# Shaping a nanobody against a thioredoxin-like fold

The binder covers a surface made of a short helix, the loops on either side, and a nearby stretch of β-strand. That surface belongs to a thioredoxin-like fold domain-containing protein from Actinomycetota. Every complex here is a computer model, and every binding outcome is a prediction, not a measurement.

Target sequence: MSSYLLDKESEELLIAVIKNDCPTCQLLIPTLDNLGKAGKVTVVLQDEIDFPSEADWVIDDKELEVSWNLNLDSVPTLLHFKNGREIERTVGWSREEWRKITGDSTLGDDLPEFKPG

Starting nanobody: QVQLQESGGGLVQAGGSLRLSCAAAGRDLSDYRFGWFRQAPGKEREFVGTMRWSGDTAYYADSVKGRFIISRDNAKNTVYLQMNSLKPEDTAVYYCAARPLTRASSNDIPYWGQGTQVTVSS

Here is the predicted structure of the unmutated complex.
Amino acid sequence: MSSYLLDKESEELLIAVIKNDCPTCQLLIPTLDNLGKAGKVTVVLQDEIDFPSEADWVIDDKELEVSWNLNLDSVPTLLHFKNGREIERTVGWSREEWRKITGDSTLGDDLPEFKPG
Amino acid sequence: QVQLQESGGGLVQAGGSLRLSCAAAGRDLSDYRFGWFRQAPGKEREFVGTMRWSGDTAYYADSVKGRFIISRDNAKNTVYLQMNSLKPEDTAVYYCAARPLTRASSNDIPYWGQGTQVTVSS
């Protein structure tokens, strides 16, 4: 069984996974919406969380097959893939880690320094 | 590598309960994530739920949330699927799967058991 998202070769891919009953995920919704609109992240929804955008970069994972293929333990999780292979991930919100992974040094100026998942 | 053997399937009335077992054999089982899948006749195999061997965190497909519970017994090297409030649509062959707790890759292939049949009559 192959992951649809992991079959994309040669490209850098950032994946953020969130769910509804997750305070840190809720905190990140506007940030993730902005990143997705900027073409920087694919957002994976584990349930009926109310996400403001409907777009190709918003993936319905209510059946959790994508999450299984990503070896997820908790949410939110931000994953960085290169050529179909994960090179790093971070769990929860960390301004420093998210800025490093996204390459956006202004990300989360209005968010706390850290909030666990 | 891991070898998996499911058991505990059978015929049960709607509204009833059944507990499936997945006996695991291998070294360093704590380095694996375990999952339950099912396949109904004429349908594709679908994810049911997952739990890390070493953790207590479980995730469930929406169709079984609140009714199914994954647990483990480390002394017996066994993962369980407790199925409650069973419905005819839960009828399927249930499979246990294990995959390493490593960085994700499009080339990863889980280890699979051979499956156990669950039939829920109305």

Residues are numbered sequentially along each chain, not by an antibody scheme. At the start, binder R33, F37, F47, T50, A97 and R99 surround target W68, while CDR3 runs past target N71 to G84, E86 and I87. Each candidate is built on the best design so far, called the reference.

## CDR3 along the target's strand

Binder P100 makes a backbone hydrogen bond to target N71, while binder S106 touches target L6 and pairs backbones with G84. Were the binder to carry P100->I/S106->V, how would it fare?

Likely worse than the reference. No dependable pose emerges. Two β-branched side chains may constrain the loop awkwardly, but their effects cannot be separated.

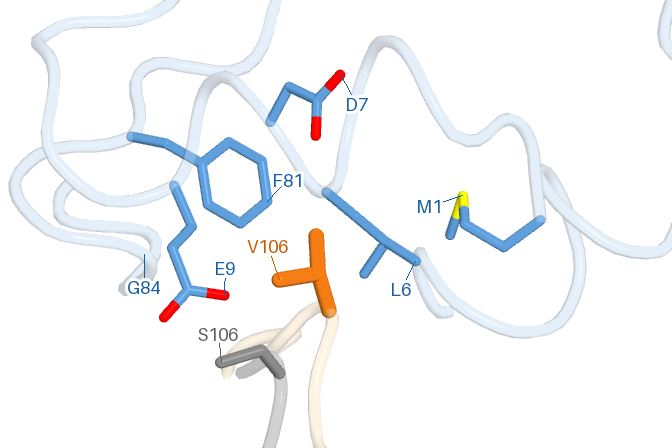
S106->V is shown near target L6, F81 and G84, with the old side chain gray, the new one orange and target residues blue. Throughout, dashed lines are the polar contacts of just the one model drawn; the text follows the consensus of the predictions, so the two can differ.

Binder R103 lies against target E86 and hydrogen-bonds to the backbone of I87. Which way does R103->I shift affinity?

Downward, by prediction, and the binder's placement becomes uncertain. Isoleucine probably suits this acidic spot poorly, having neither arginine's charge nor its hydrogen-bond donors.

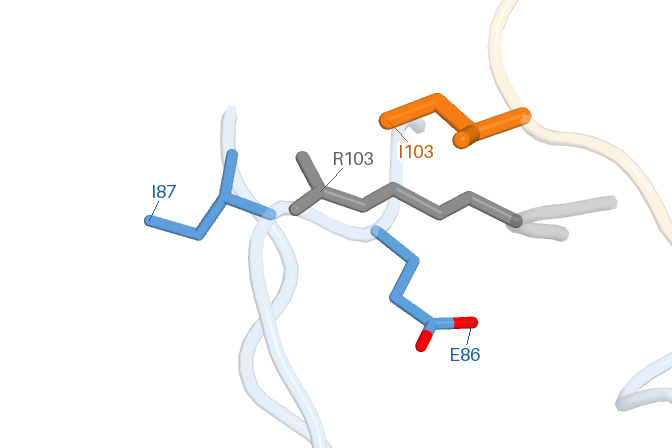
R103->I is overlaid on the reference pose beside target E86 and I87.

Binder A104 nestles against target L70 and F81 and bonds to E86 through its backbone; binder S105 only grazes target L6, G84 and R85. If A104->E/S105->D were the only difference, would binding stay the same?

No, it would likely decrease. The model finds no convincing complex. A glutamate pushed toward two hydrophobic residues is a plausible cause, though this pair cannot establish that.

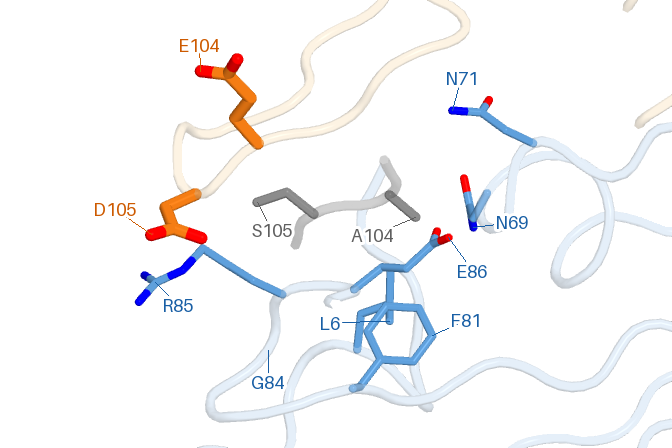
A104->E/S105->D is overlaid on the reference pose near target F81, G84, R85 and E86.

## The helix and its neighboring loop

Binder R33 rests on target W68, hydrogen-bonds to the backbone of L72 and forms a salt bridge with D73. How would a candidate with R33->W compare?

It is predicted to bind worse, with no reliable docking. Tryptophan offers a broad surface, but presumably cannot replace the charge pairing with target D73.

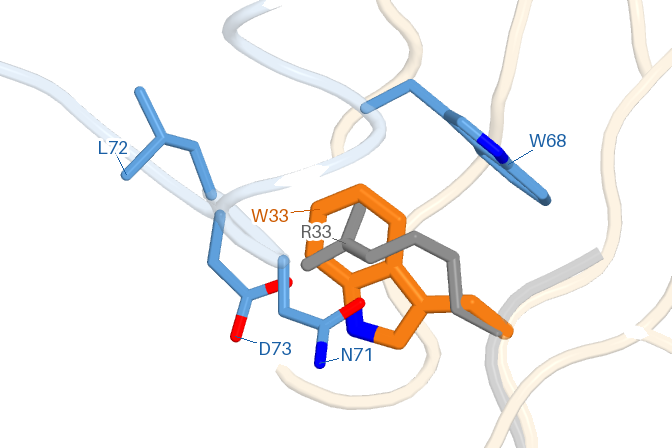
R33->W is overlaid on the reference pose among target W68, N71, L72 and D73.

Binder G35 just brushes target W68, and binder P100 has its backbone bond to target N71. Where does G35->L/P100->R send affinity?

Likely down. The modeled binder has no settled position. Leucine may crowd target W68, or arginine may disturb CDR3.

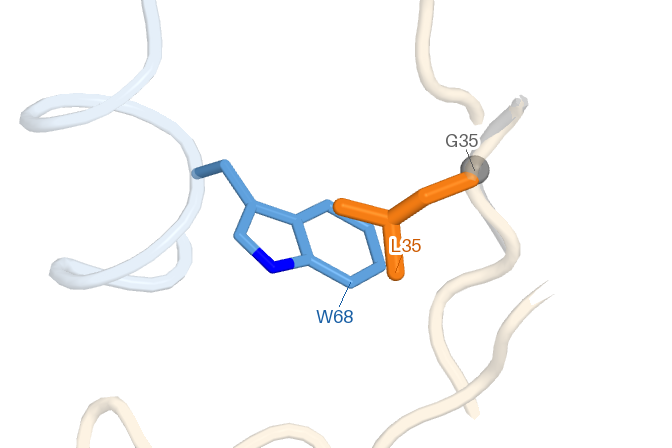
G35->L is overlaid on the reference pose next to target W68.

Binder Y59 touches target D73 and bonds to its backbone, while binder R103 engages target E86 and I87. Would binding hold steady with Y59->H/R103->F?

No, it is expected to weaken, and the pose is unreliable. Losing the arginine fits the result with R103->I, although the histidine may also contribute.

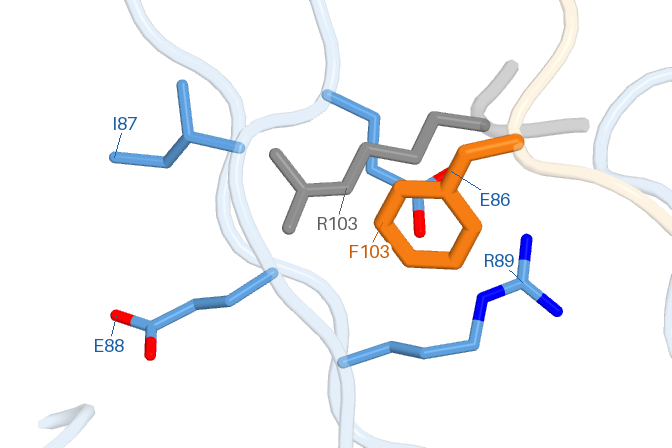
R103->F is shown beside target E86, I87, E88 and R89.

Binder A97 sets its methyl group against target W68. How would the binder fare with A97->Y?

Likely worse than the reference. No well-defined complex results. Alanine already reaches the tryptophan, so a tyrosine ring probably takes space that the target needs.

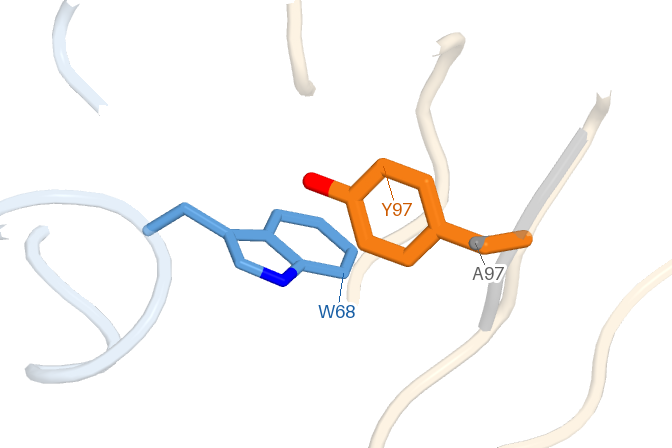
A97->Y is overlaid on the reference pose against target W68.

## The flanks of the site

Binder Y59 still contacts target D73, and binder S106 still meets target L6 and G84. In which direction does Y59->R/S106->I move affinity?

Upward, by prediction, so this candidate becomes the reference. Binder R59 keeps the tyrosine's contacts, while I106 retains the backbone bond and packs against target L6, F81 and G84. Elsewhere, binder F37 reaches target E65, and binder T50 and S105 gain hydrogen bonds to target W68 and the G84 backbone, respectively.

Isoleucine plausibly fills a hydrophobic patch, and arginine suits an acidic neighbor, but neither can take sole credit. The earlier valine at 106 came with P100->I, so it says little about this position alone.

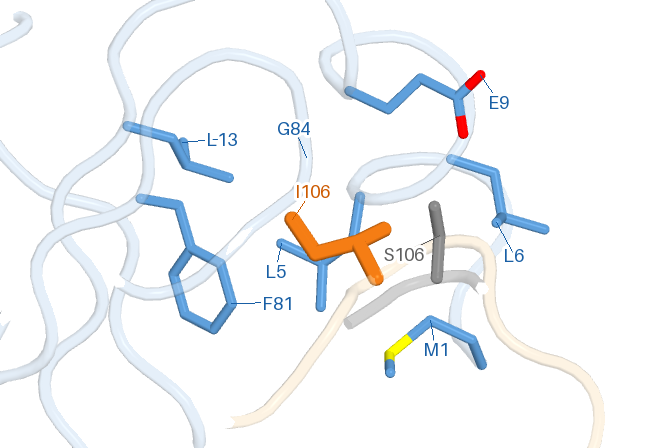
S106->I is shown among target L5, L6, L13, F81 and G84.

## Around target W68 and N71

Binder G35 remains at the fringe of target W68. If G35->L were the only difference from the new reference, would binding be unchanged?

No, predicted binding falls sharply, and no trustworthy pose remains. Leucine alone is enough to do this, suggesting that glycine's lack of a side chain leaves room for the tryptophan.

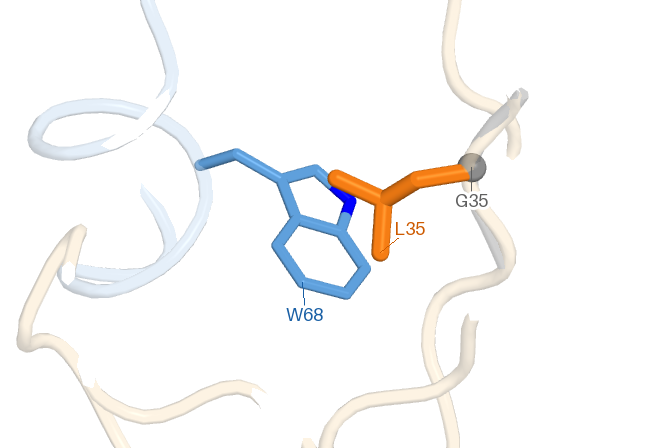
G35->L is overlaid on the reference pose beside target W68.

Binder R99 now lies along target W68 and N69, hydrogen-bonding to the N69 backbone and to N71. How would R99->Y fare?

Likely far worse. The model cannot place the binder with any assurance. A flexible, charged chain can skirt the tryptophan and reach polar partners, which a rigid ring probably cannot.

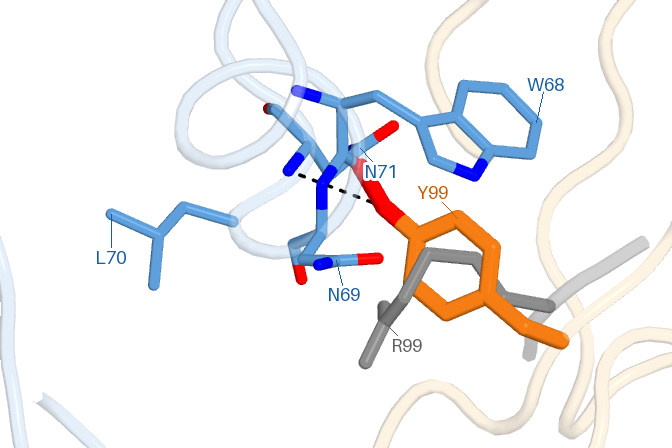
R99->Y is shown near target W68, N69, L70 and N71.

Binder P100 holds target N71 through its backbone. Which way does P100->G take affinity?

Likely upward, and the mutation is carried forward. G100 keeps the same bond, while binder E46 now touches target E63 and binder E44 comes near that same negative charge. These contacts do not explain the gain. Glycine may let CDR3 relax in a way that proline, isoleucine and arginine do not.

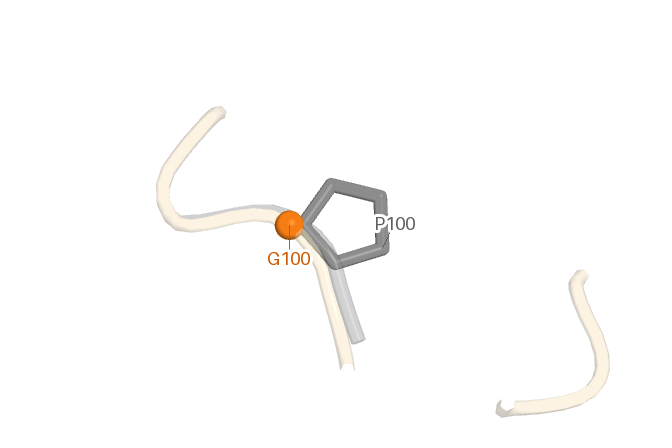
P100->G is shown with no target residue near enough to be drawn.

Binder T50 both touches and hydrogen-bonds to target W68. Would binding stay the same with T50->F?

No, it is predicted to drop steeply, leaving no credible pose. Phenylalanine cannot make that hydrogen bond and probably overfills the space beside the tryptophan.

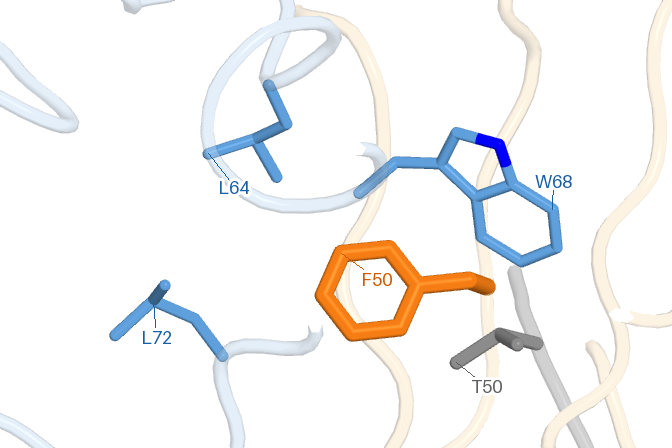
T50->F is shown among target L64, W68 and L72.

Binder R33 now contacts target W68, hydrogen-bonds to N71 and pairs with D73, while binder G35 skims target W68. How would R33->F/G35->N compare with the reference?

Likely worse. The binder adopts a different pose, with F33 against target E65, V66 and N69, and N35 touching and hydrogen-bonding to target E65. These new contacts apparently fail to replace the original arrangement, though either mutation could drive the shift.

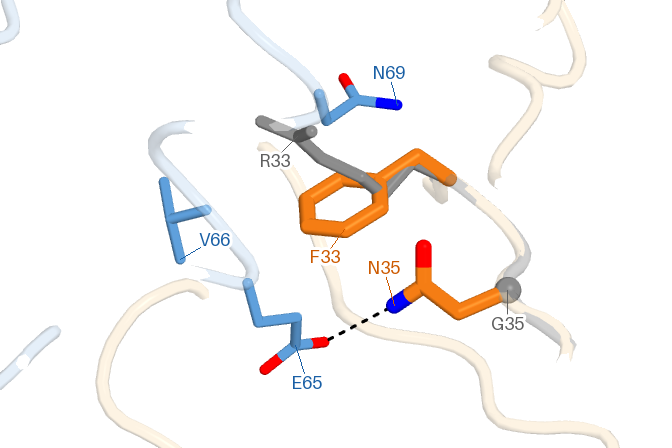
R33->F/G35->N is shown near target E65, V66 and N69, with the old binder overlaid on the candidate's pose.

## From target R85 across to D73

Binder S105 hydrogen-bonds to the backbone of target G84. In which direction does S105->D move affinity?

Upward, by prediction, giving a new reference. Yet D105 only grazes target G84 and R85, and binder I106 loses a contact with target L5, so the contacts offer no clear explanation. Attraction to target R85 is a reasonable guess. The result also points toward A104->E as the trouble in the earlier pair, although the background differed.

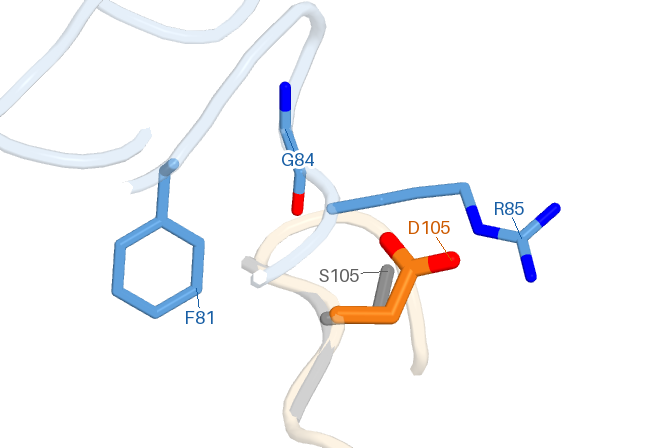
S105->D is shown beside target F81, G84 and R85.

Binder G35 still has only a glancing contact with target W68. Would binding be preserved with G35->N alone?

No, a large decrease is predicted, with no secure placement. Polar asparagine and nonpolar leucine both fare badly here, which suggests that the problem is bulk.

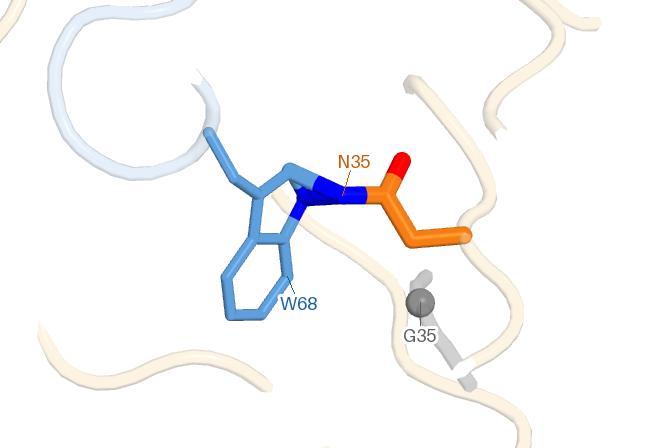
G35->N is shown next to target W68.

Binder R99 packs against target W68 and N69 in the current reference, and binder L101 scarcely reaches target N71. How would the binder fare with R99->K/L101->D?

Likely better, and both mutations are kept. K99 lies on target W68 and hydrogen-bonds to N71, while D101 has no lasting target contact. Binder R33 also regains the salt bridge to target D73 seen in earlier models. Unlike tyrosine, lysine preserves a flexible, positive chain, and aspartate may suit a position facing solvent. Their separate contributions are unknown.

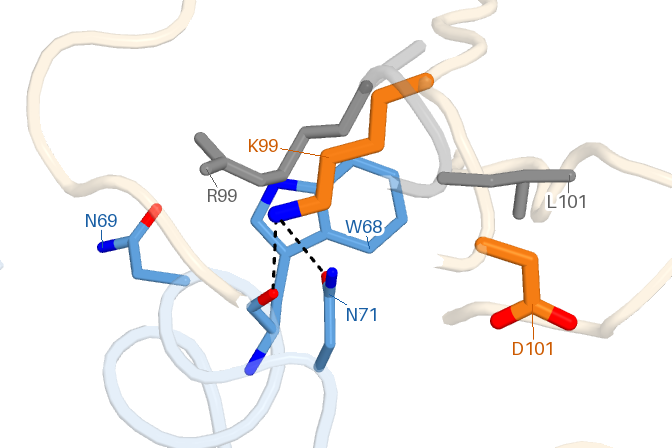
R99->K/L101->D is shown near target W68, N69 and N71.

Binder R33 touches target N71 and pairs with D73, and binder D105 now forms a salt bridge with target R85. Which way does R33->T/D105->G shift affinity?

Sharply downward, by prediction. T33 touches target W68, and G105 hardly meets target G84 and R85. Binder A104 also loses its packing on target L70 and F81 and one hydrogen bond to E86. Removing both salt bridges probably loosens the interface, but the blame cannot be divided.

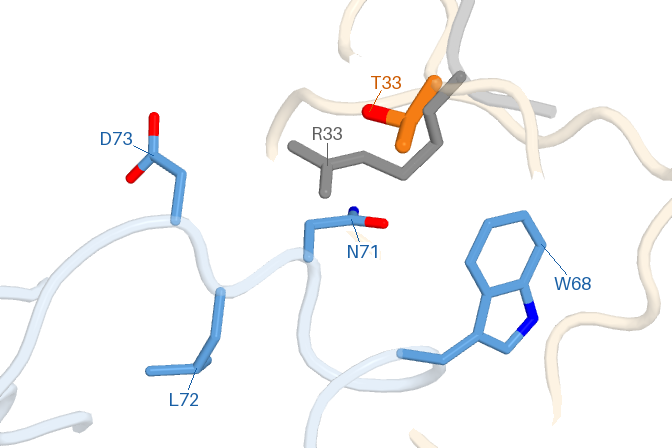
R33->T is shown among target W68, N71, L72 and D73.

## What this target wants

The best design carries Y59->R/R99->K/P100->G/L101->D/S105->D/S106->I. It is predicted to bind far better than the starting nanobody, and its modeled interface is well defined.

Final sequence: QVQLQESGGGLVQAGGSLRLSCAAAGRDLSDYRFGWFRQAPGKEREFVGTMRWSGDTARYADSVKGRFIISRDNAKNTVYLQMNSLKPEDTAVYYCAAKGDTRADINDIPYWGQGTQVTVSS

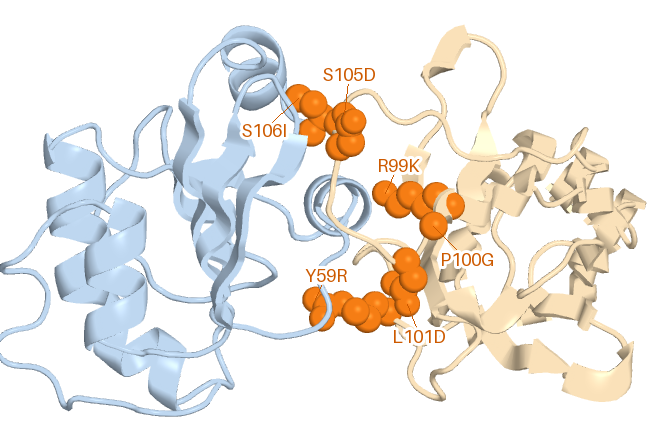
The final complex has the target in pale blue, the binder in pale orange and the side chains that differ from the start as orange spheres.

The predictions favor a close-fitting cradle for target W68, built from binder F37, F47, T50, A97, K99 and P110. Keep glycine at binder position 35 and small side chains at 50 and 97. At 99 they favor a flexible, positive side chain, and at 100, glycine.

Along CDR3, the models favor backbone hydrogen bonds from binder T102, A104 and I106 to target N71, E86 and G84, respectively. A small hydrophobic residue at binder 104 and a larger one at 106 cover target F81, though the support for each comes from paired mutations.

Around these contacts, the predictions favor matched charges: binder R33 with target D73, binder R103 beside target E86, and binder D105 with target R85. Avoid trading those two arginines for neutral residues, placing an acid at binder 104, or adding bulk around target W68.